User: How can a small helical binder grip a surface that mixes exposed aromatic and aliphatic side chains with acidic and basic ones? The site is on the regulatory protein RecX from Microbulbifer, and the binder has 64 residues.

Target: MFSSDDTAQALFGAALELLARREHSCHELRQKLSVRFPSADFEALFGRLHELNYQSDQRFAEVFARSRVQRGQGPLRIRRELQQRGIGSALAGSAIDQLEADWYQLAVETLQRKFRLPISDALPRDQQLKERARRQRYLAYRGFPADAIQYALEAELFS

Starting binder: MSLEELKRLYDQLLRKRAEEVQKMGGAESKKAWKRFRSLTRSLKALIKAGKFDEAGRKIREAQQ

Reply: It has to cover the nonpolar patches while leaving the charged groups either a partner or access to water. The binder's first helix lies along target Y104, Y151, E154, A155 and F158. Its second helix runs past target D147, Q150, E154 and L157 toward R132, R125 and the loop residue D121. All structures and binding outcomes here are computed, and none is measured. Each design is compared with the incumbent, the best so far.

User: Take K7R/R15K on the binder's first helix. K7 rests against target F158, while R15 forms a salt bridge with target D102 and lies against Y104 and Y151.

Reply: The design ranks about level, so the starting binder remains the incumbent. R7 keeps F158 and adds a hydrogen bond to its backbone, while K15 retains only Y151. Either the D102 salt bridge matters little or the changes offset each other.

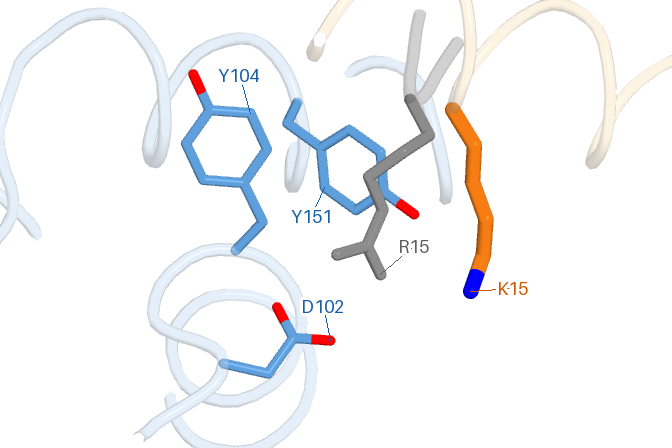
R15K beside target D102, Y104 and Y151, with the old side chain in gray, the new one in orange and target residues in blue. In every panel, a dashed line is a polar contact in that particular model; some don't hold up in repeat predictions, and the text doesn't count them.

User: What about L3F/R15W? Binder L3 touches target F158, and R15 again starts beside D102, Y104 and Y151.

Reply: It is predicted to impair binding greatly. F3 still meets F158, but W15 keeps only Y151. A rigid, neutral ring may fit poorly where a flexible cation lay, though either change could be responsible.

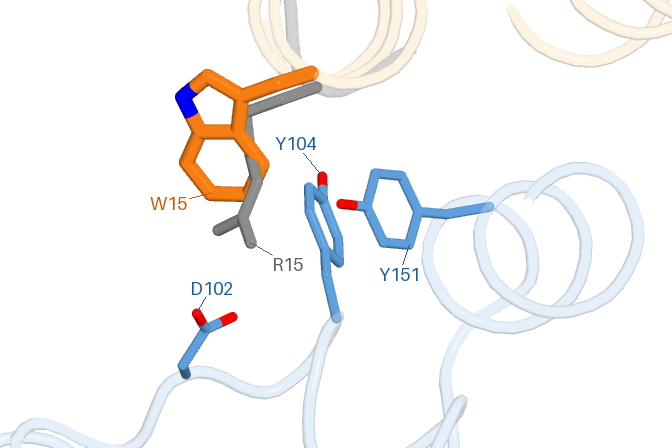
R15W with target D102, Y104 and Y151.

User: And F36H, where the binder's second helix leans on target E154?

Reply: The score is essentially unmoved. H36 touches E154 as phenylalanine did, suggesting that a smaller, more polar ring can do the same job.

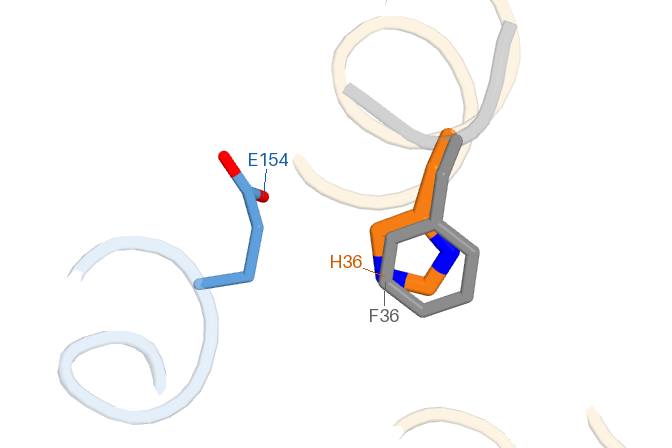
F36H next to target E154.

User: Binder L14 nestles among target Y151, E154 and A155. What does L14Q do?

Reply: It ranks far worse, and the binder can no longer be placed reliably. Glutamine probably brings an amide into a nonpolar space, where it would shed water without finding hydrogen bond partners.

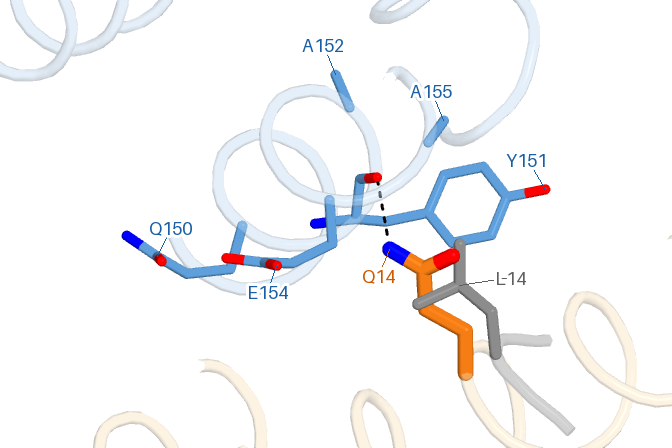
L14Q amid target Q150, Y151, A152, E154 and A155.

User: How does K7R/R41Y fare? Binder K7 contacts target F158, and R41 sits near the similarly charged target R125.

Reply: It underperforms in silico. R7 again bonds to the F158 backbone, and Y41 finds no lasting partner. Removing a like-charge pair might be expected to help, so the contacts leave this unexplained. K7R appeared earlier without a net cost, which casts some suspicion on R41Y.

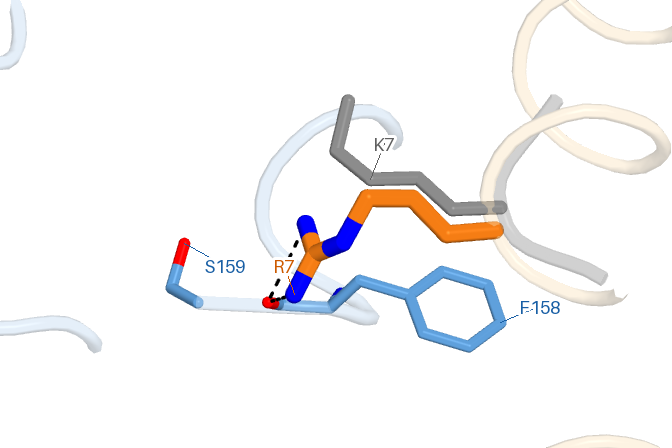
K7R near target F158 and S159.

User: Suppose binder L14, against target Y151, E154 and A155, becomes aromatic with L14F.

Reply: That is computed to be strongly unfavorable. F14 meets Y104, Q150 and Y151, leaving E154 and A155. Binder Y10 loses its hydrogen bond to the E154 backbone, and L6 comes off F158. The ring seems to displace the helix, so being nonpolar is apparently not enough here.

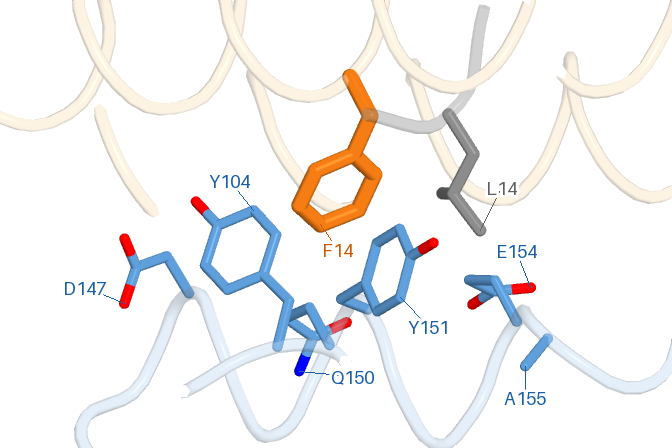
L14F with target Y104, D147, Q150, Y151, E154 and A155.

User: What of L14T/F36A? Both binder residues border target E154, and L14 also reaches Y151 and A155.

Reply: It is far inferior by the score, with no dependable bound arrangement. Shrinking both side chains plausibly leaves a gap around E154, though their shares cannot be separated.

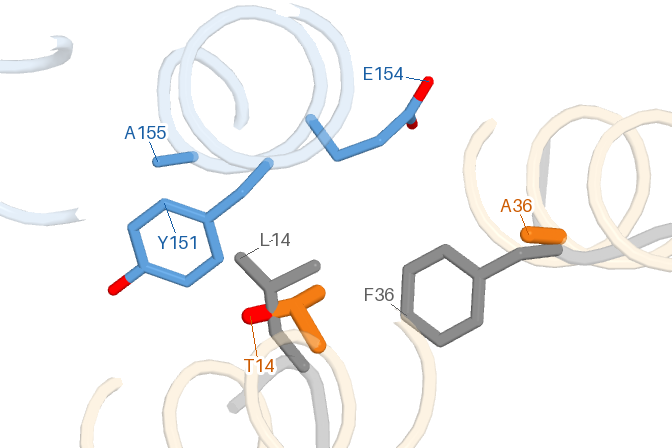
L14T/F36A beside target Y151, E154 and A155.

User: Consider W33Y/T40A. Binder W33 hydrogen bonds to target D147 and lies over Q150 and E154, while T40 hydrogen bonds to E154 and touches L157.

Reply: The pair ranks much worse. Y33 keeps only Q150, and A40 merely grazes E154 and L157. Both hydrogen bonds to the acidic residues disappear along with some packing, which together probably loosens the second helix.

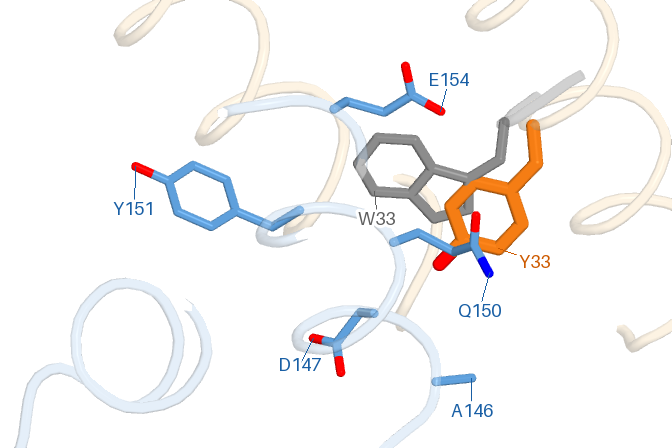
W33Y with target A146, D147, Q150, Y151 and E154.

User: What happens with R15P, replacing the binder arginine that spans target D102, Y104 and Y151?

Reply: Predicted binding falls sharply, and the model cannot settle on a complex. Proline lacks the backbone NH needed within a helix, so it likely distorts the stretch carrying binder L14.

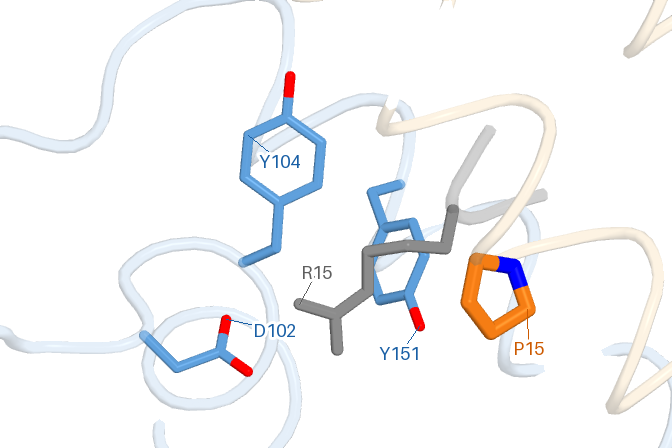
R15P near target D102, Y104 and Y151.

User: And K7R/Q22D? Binder K7 lies against target F158, while Q22 hydrogen bonds to Y104 and makes a backbone hydrogen bond with D147.

Reply: The design is roughly equivalent by the score. R7 bonds to the F158 backbone, while D22 loses the glutamine's bonds and sits against the equally negative D147. New contacts, including binder D11 with target Y151, may compensate, or position 22 may be exposed enough to tolerate the repulsion.

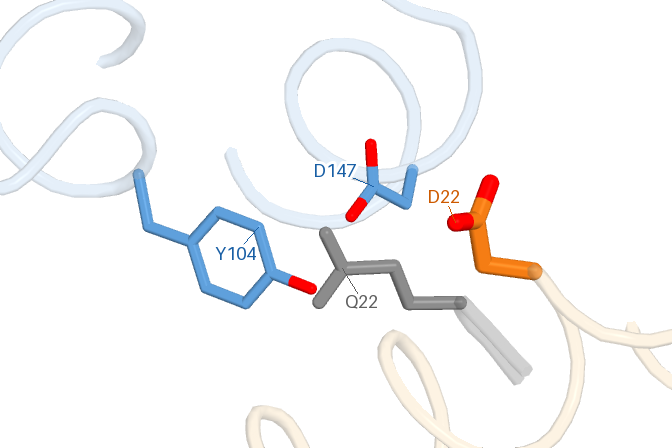
Q22D beside target Y104 and D147.

User: Binder R37 touches target R132 and E154 and hydrogen bonds to Q150. How does R37K compare?

Reply: It ranks worse. K37 stays near the positive R132 but loses the packing and the Q150 bond. It appears to keep arginine's repulsion without its useful contacts.

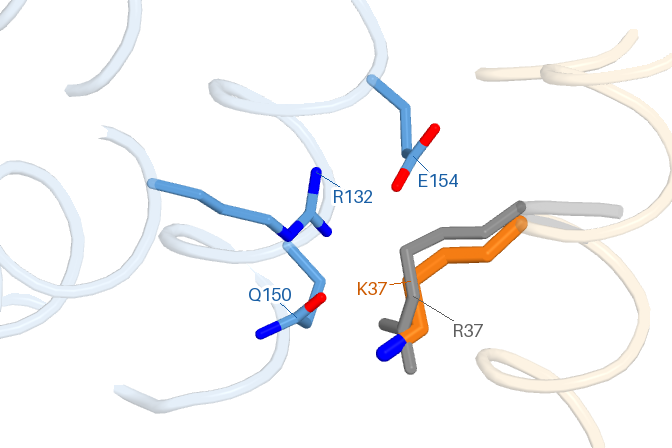
R37K with target R132, Q150 and E154.

User: What about A18Y? The binder's alanine sits against target Y104 and Y151, with a backbone hydrogen bond involving Y104.

Reply: It underperforms badly in silico, and the binder's placement becomes uncertain. The helix passes close to the target tyrosines here, probably leaving room for a methyl group but not a ring.

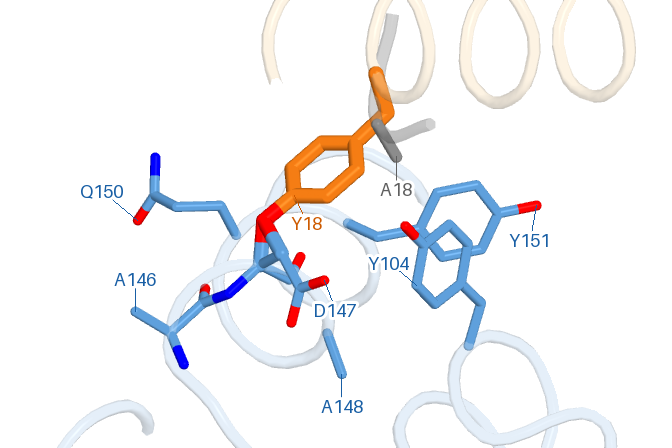
A18Y among target Y104, A146, D147, A148, Q150 and Y151.

User: Take R37H, at the binder arginine that contacts target R132, Q150 and E154.

Reply: It is predicted to improve binding and becomes the incumbent. H37 lies against both R132 and E154 and hydrogen bonds to each. A mostly neutral imidazole can both donate and accept, which likely suits a spot between opposite charges better than arginine or lysine does.

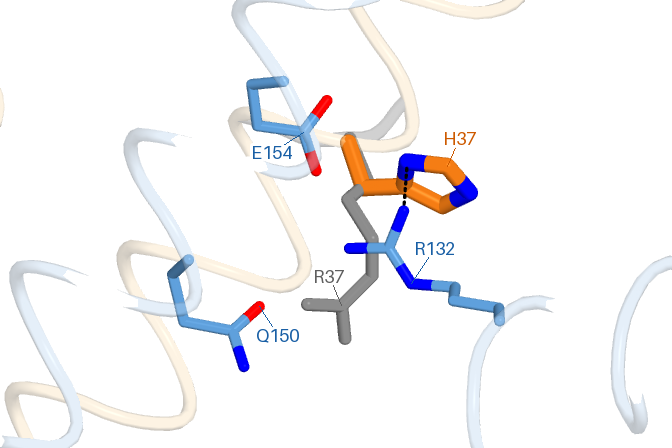
R37H with target R132, Q150 and E154.

User: From there, what does E4A/H37R do? Binder E4 has no consistent target partner, and H37 bridges target R132 and E154.

Reply: It is inferior by the score, so H37 stays. A4 is also out of contact, while R37 loses both hydrogen bonds and restores the like-charge pairing with R132. This fits the preference for histidine, although E4A may contribute.

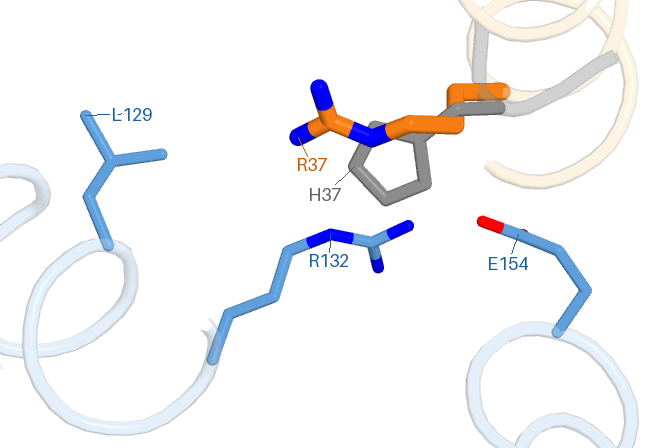
H37R near target L129, R132 and E154.

User: And Q22R, where the binder's glutamine hydrogen bonds to target Y104?

Reply: The ranking hardly shifts, and the incumbent keeps Q22. R22 forms a salt bridge with D147, but the Y104 bond goes, and binder R15 and W33 lose touch with target Y151. The gains and losses may cancel.

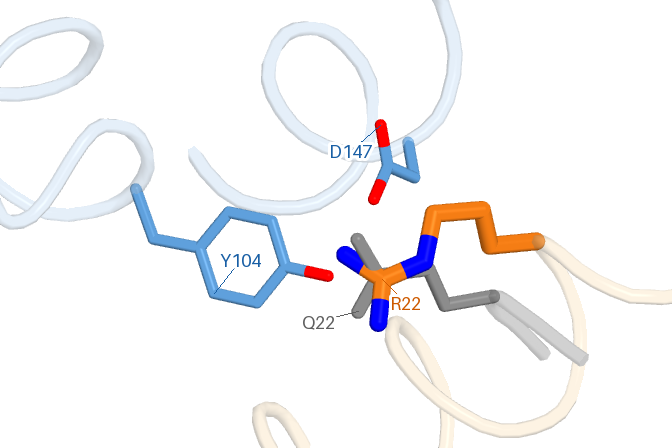
Q22R beside target Y104 and D147.

User: How about L6W/L14V? Binder L6 touches target F158, and L14 sits among Y151, E154 and A155.

Reply: This is computed to be very unfavorable, with no trustworthy docking. Valine is shorter and less suited to a helix than leucine, and tryptophan may crowd F158. Neither is isolated, but the result agrees with the other replacements of L14.

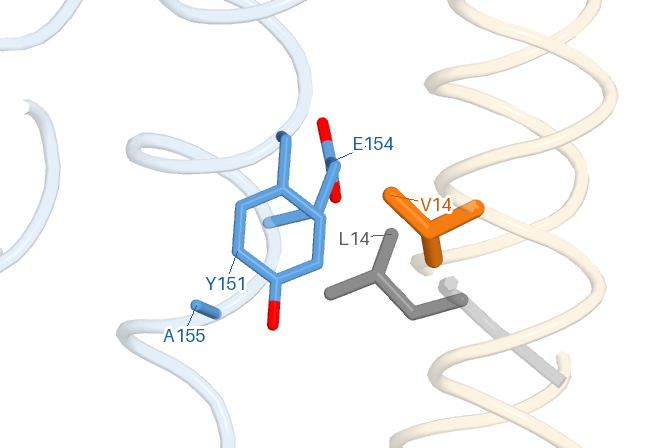
L14V with target Y151, E154 and A155.

User: Binder V21 only brushes target D147. What does V21T do?

Reply: It outperforms the incumbent in silico and takes its place, with H37 retained. T21 still only brushes D147. Nearby, binder E19 now meets Y104 and Q22 meets D147, while R15 and W33 lose Y151. A hydroxyl may suit this polar edge, but the contacts give no clear explanation.

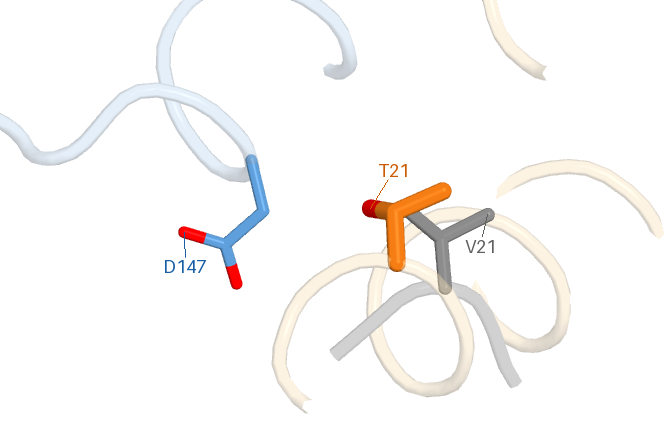
V21T next to target D147.

User: What about R15W alone? Binder R15 now pairs with target D102 and rests on Y104.

Reply: It is predicted to impair binding, so R15 stays. W15 covers Y104 and Y151 but cannot form the salt bridge, and the new contacts of binder E19 and Q22 vanish. Since lysine seemed tolerable without that bridge, bulk and rigidity may matter as much as charge.

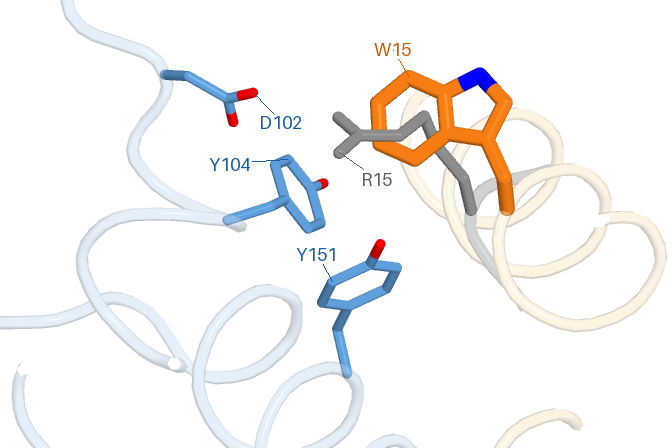
R15W with target D102, Y104 and Y151.

User: And D11F/Q22R? Binder D11 has no persistent target contact, and Q22 lies against target D147.

Reply: The design ranks better and becomes the incumbent. F11 settles against A155 and F158, while R22 forms a salt bridge with D147 and a hydrogen bond to Y104. The added nonpolar cover is a plausible cause, given that Q22R alone made little difference. That comparison lacked T21, however, so neither change can take sole credit.

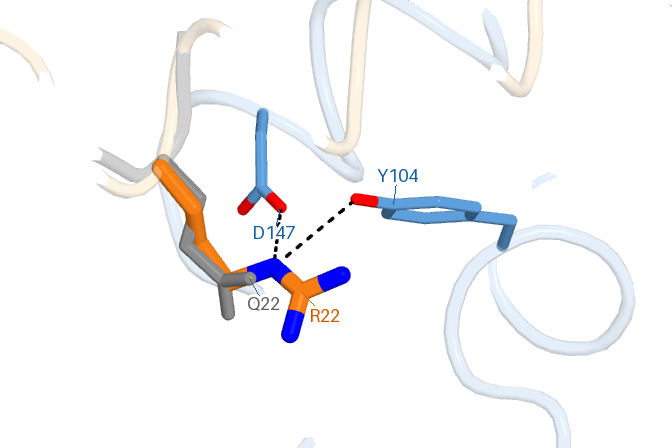
Q22R beside target Y104 and D147.

User: Which design is best overall?

Reply: The one carrying D11F/V21T/Q22R/R37H, which ranks far better than the start and has a confidently predicted interface.

Its sequence: MSLEELKRLYFQLLRKRAEETRKMGGAESKKAWKRFHSLTRSLKALIKAGKFDEAGRKIREAQQ

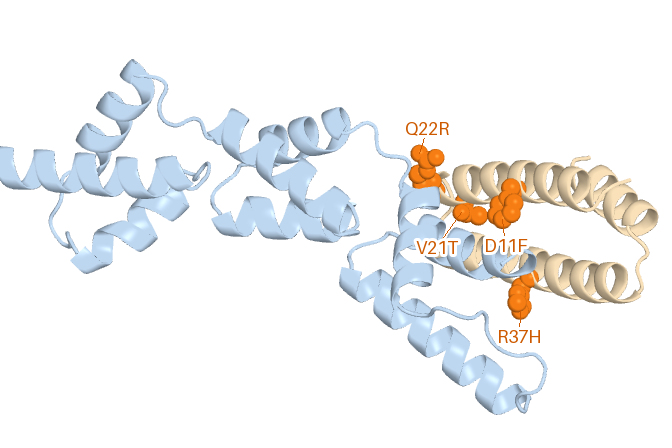
The whole final complex, with the target in pale blue, the binder in pale orange and side chains that differ from the start as orange spheres.

User: What does this target want from a binder?

Reply: The predictions favor a closely fitted nonpolar center. That means leucine at binder position 14, against target Y151, E154 and A155, and a small residue at 18, against Y104 and Y151. Binder L3, L6, K7, Y10, F11, L43 and I47 cover the patch around target L157 and F158, though none was changed alone.

Around target E154, they favor histidine at binder position 37, which also accommodates R132, and retaining W33 and T40, which were changed only together. Position 36 accepts phenylalanine or histidine. At the rim, they favor threonine at 21 and a flexible cation at 15, near target D102 and Y104. Position 22 is permissive, with arginine offering a partner to D147. Binder K44 and K48 pair with target D121, but their contribution is untested.

The predictions argue against polar or aromatic replacements at 14, a large ring at 18, proline or tryptophan at 15, and a positive side chain at 37.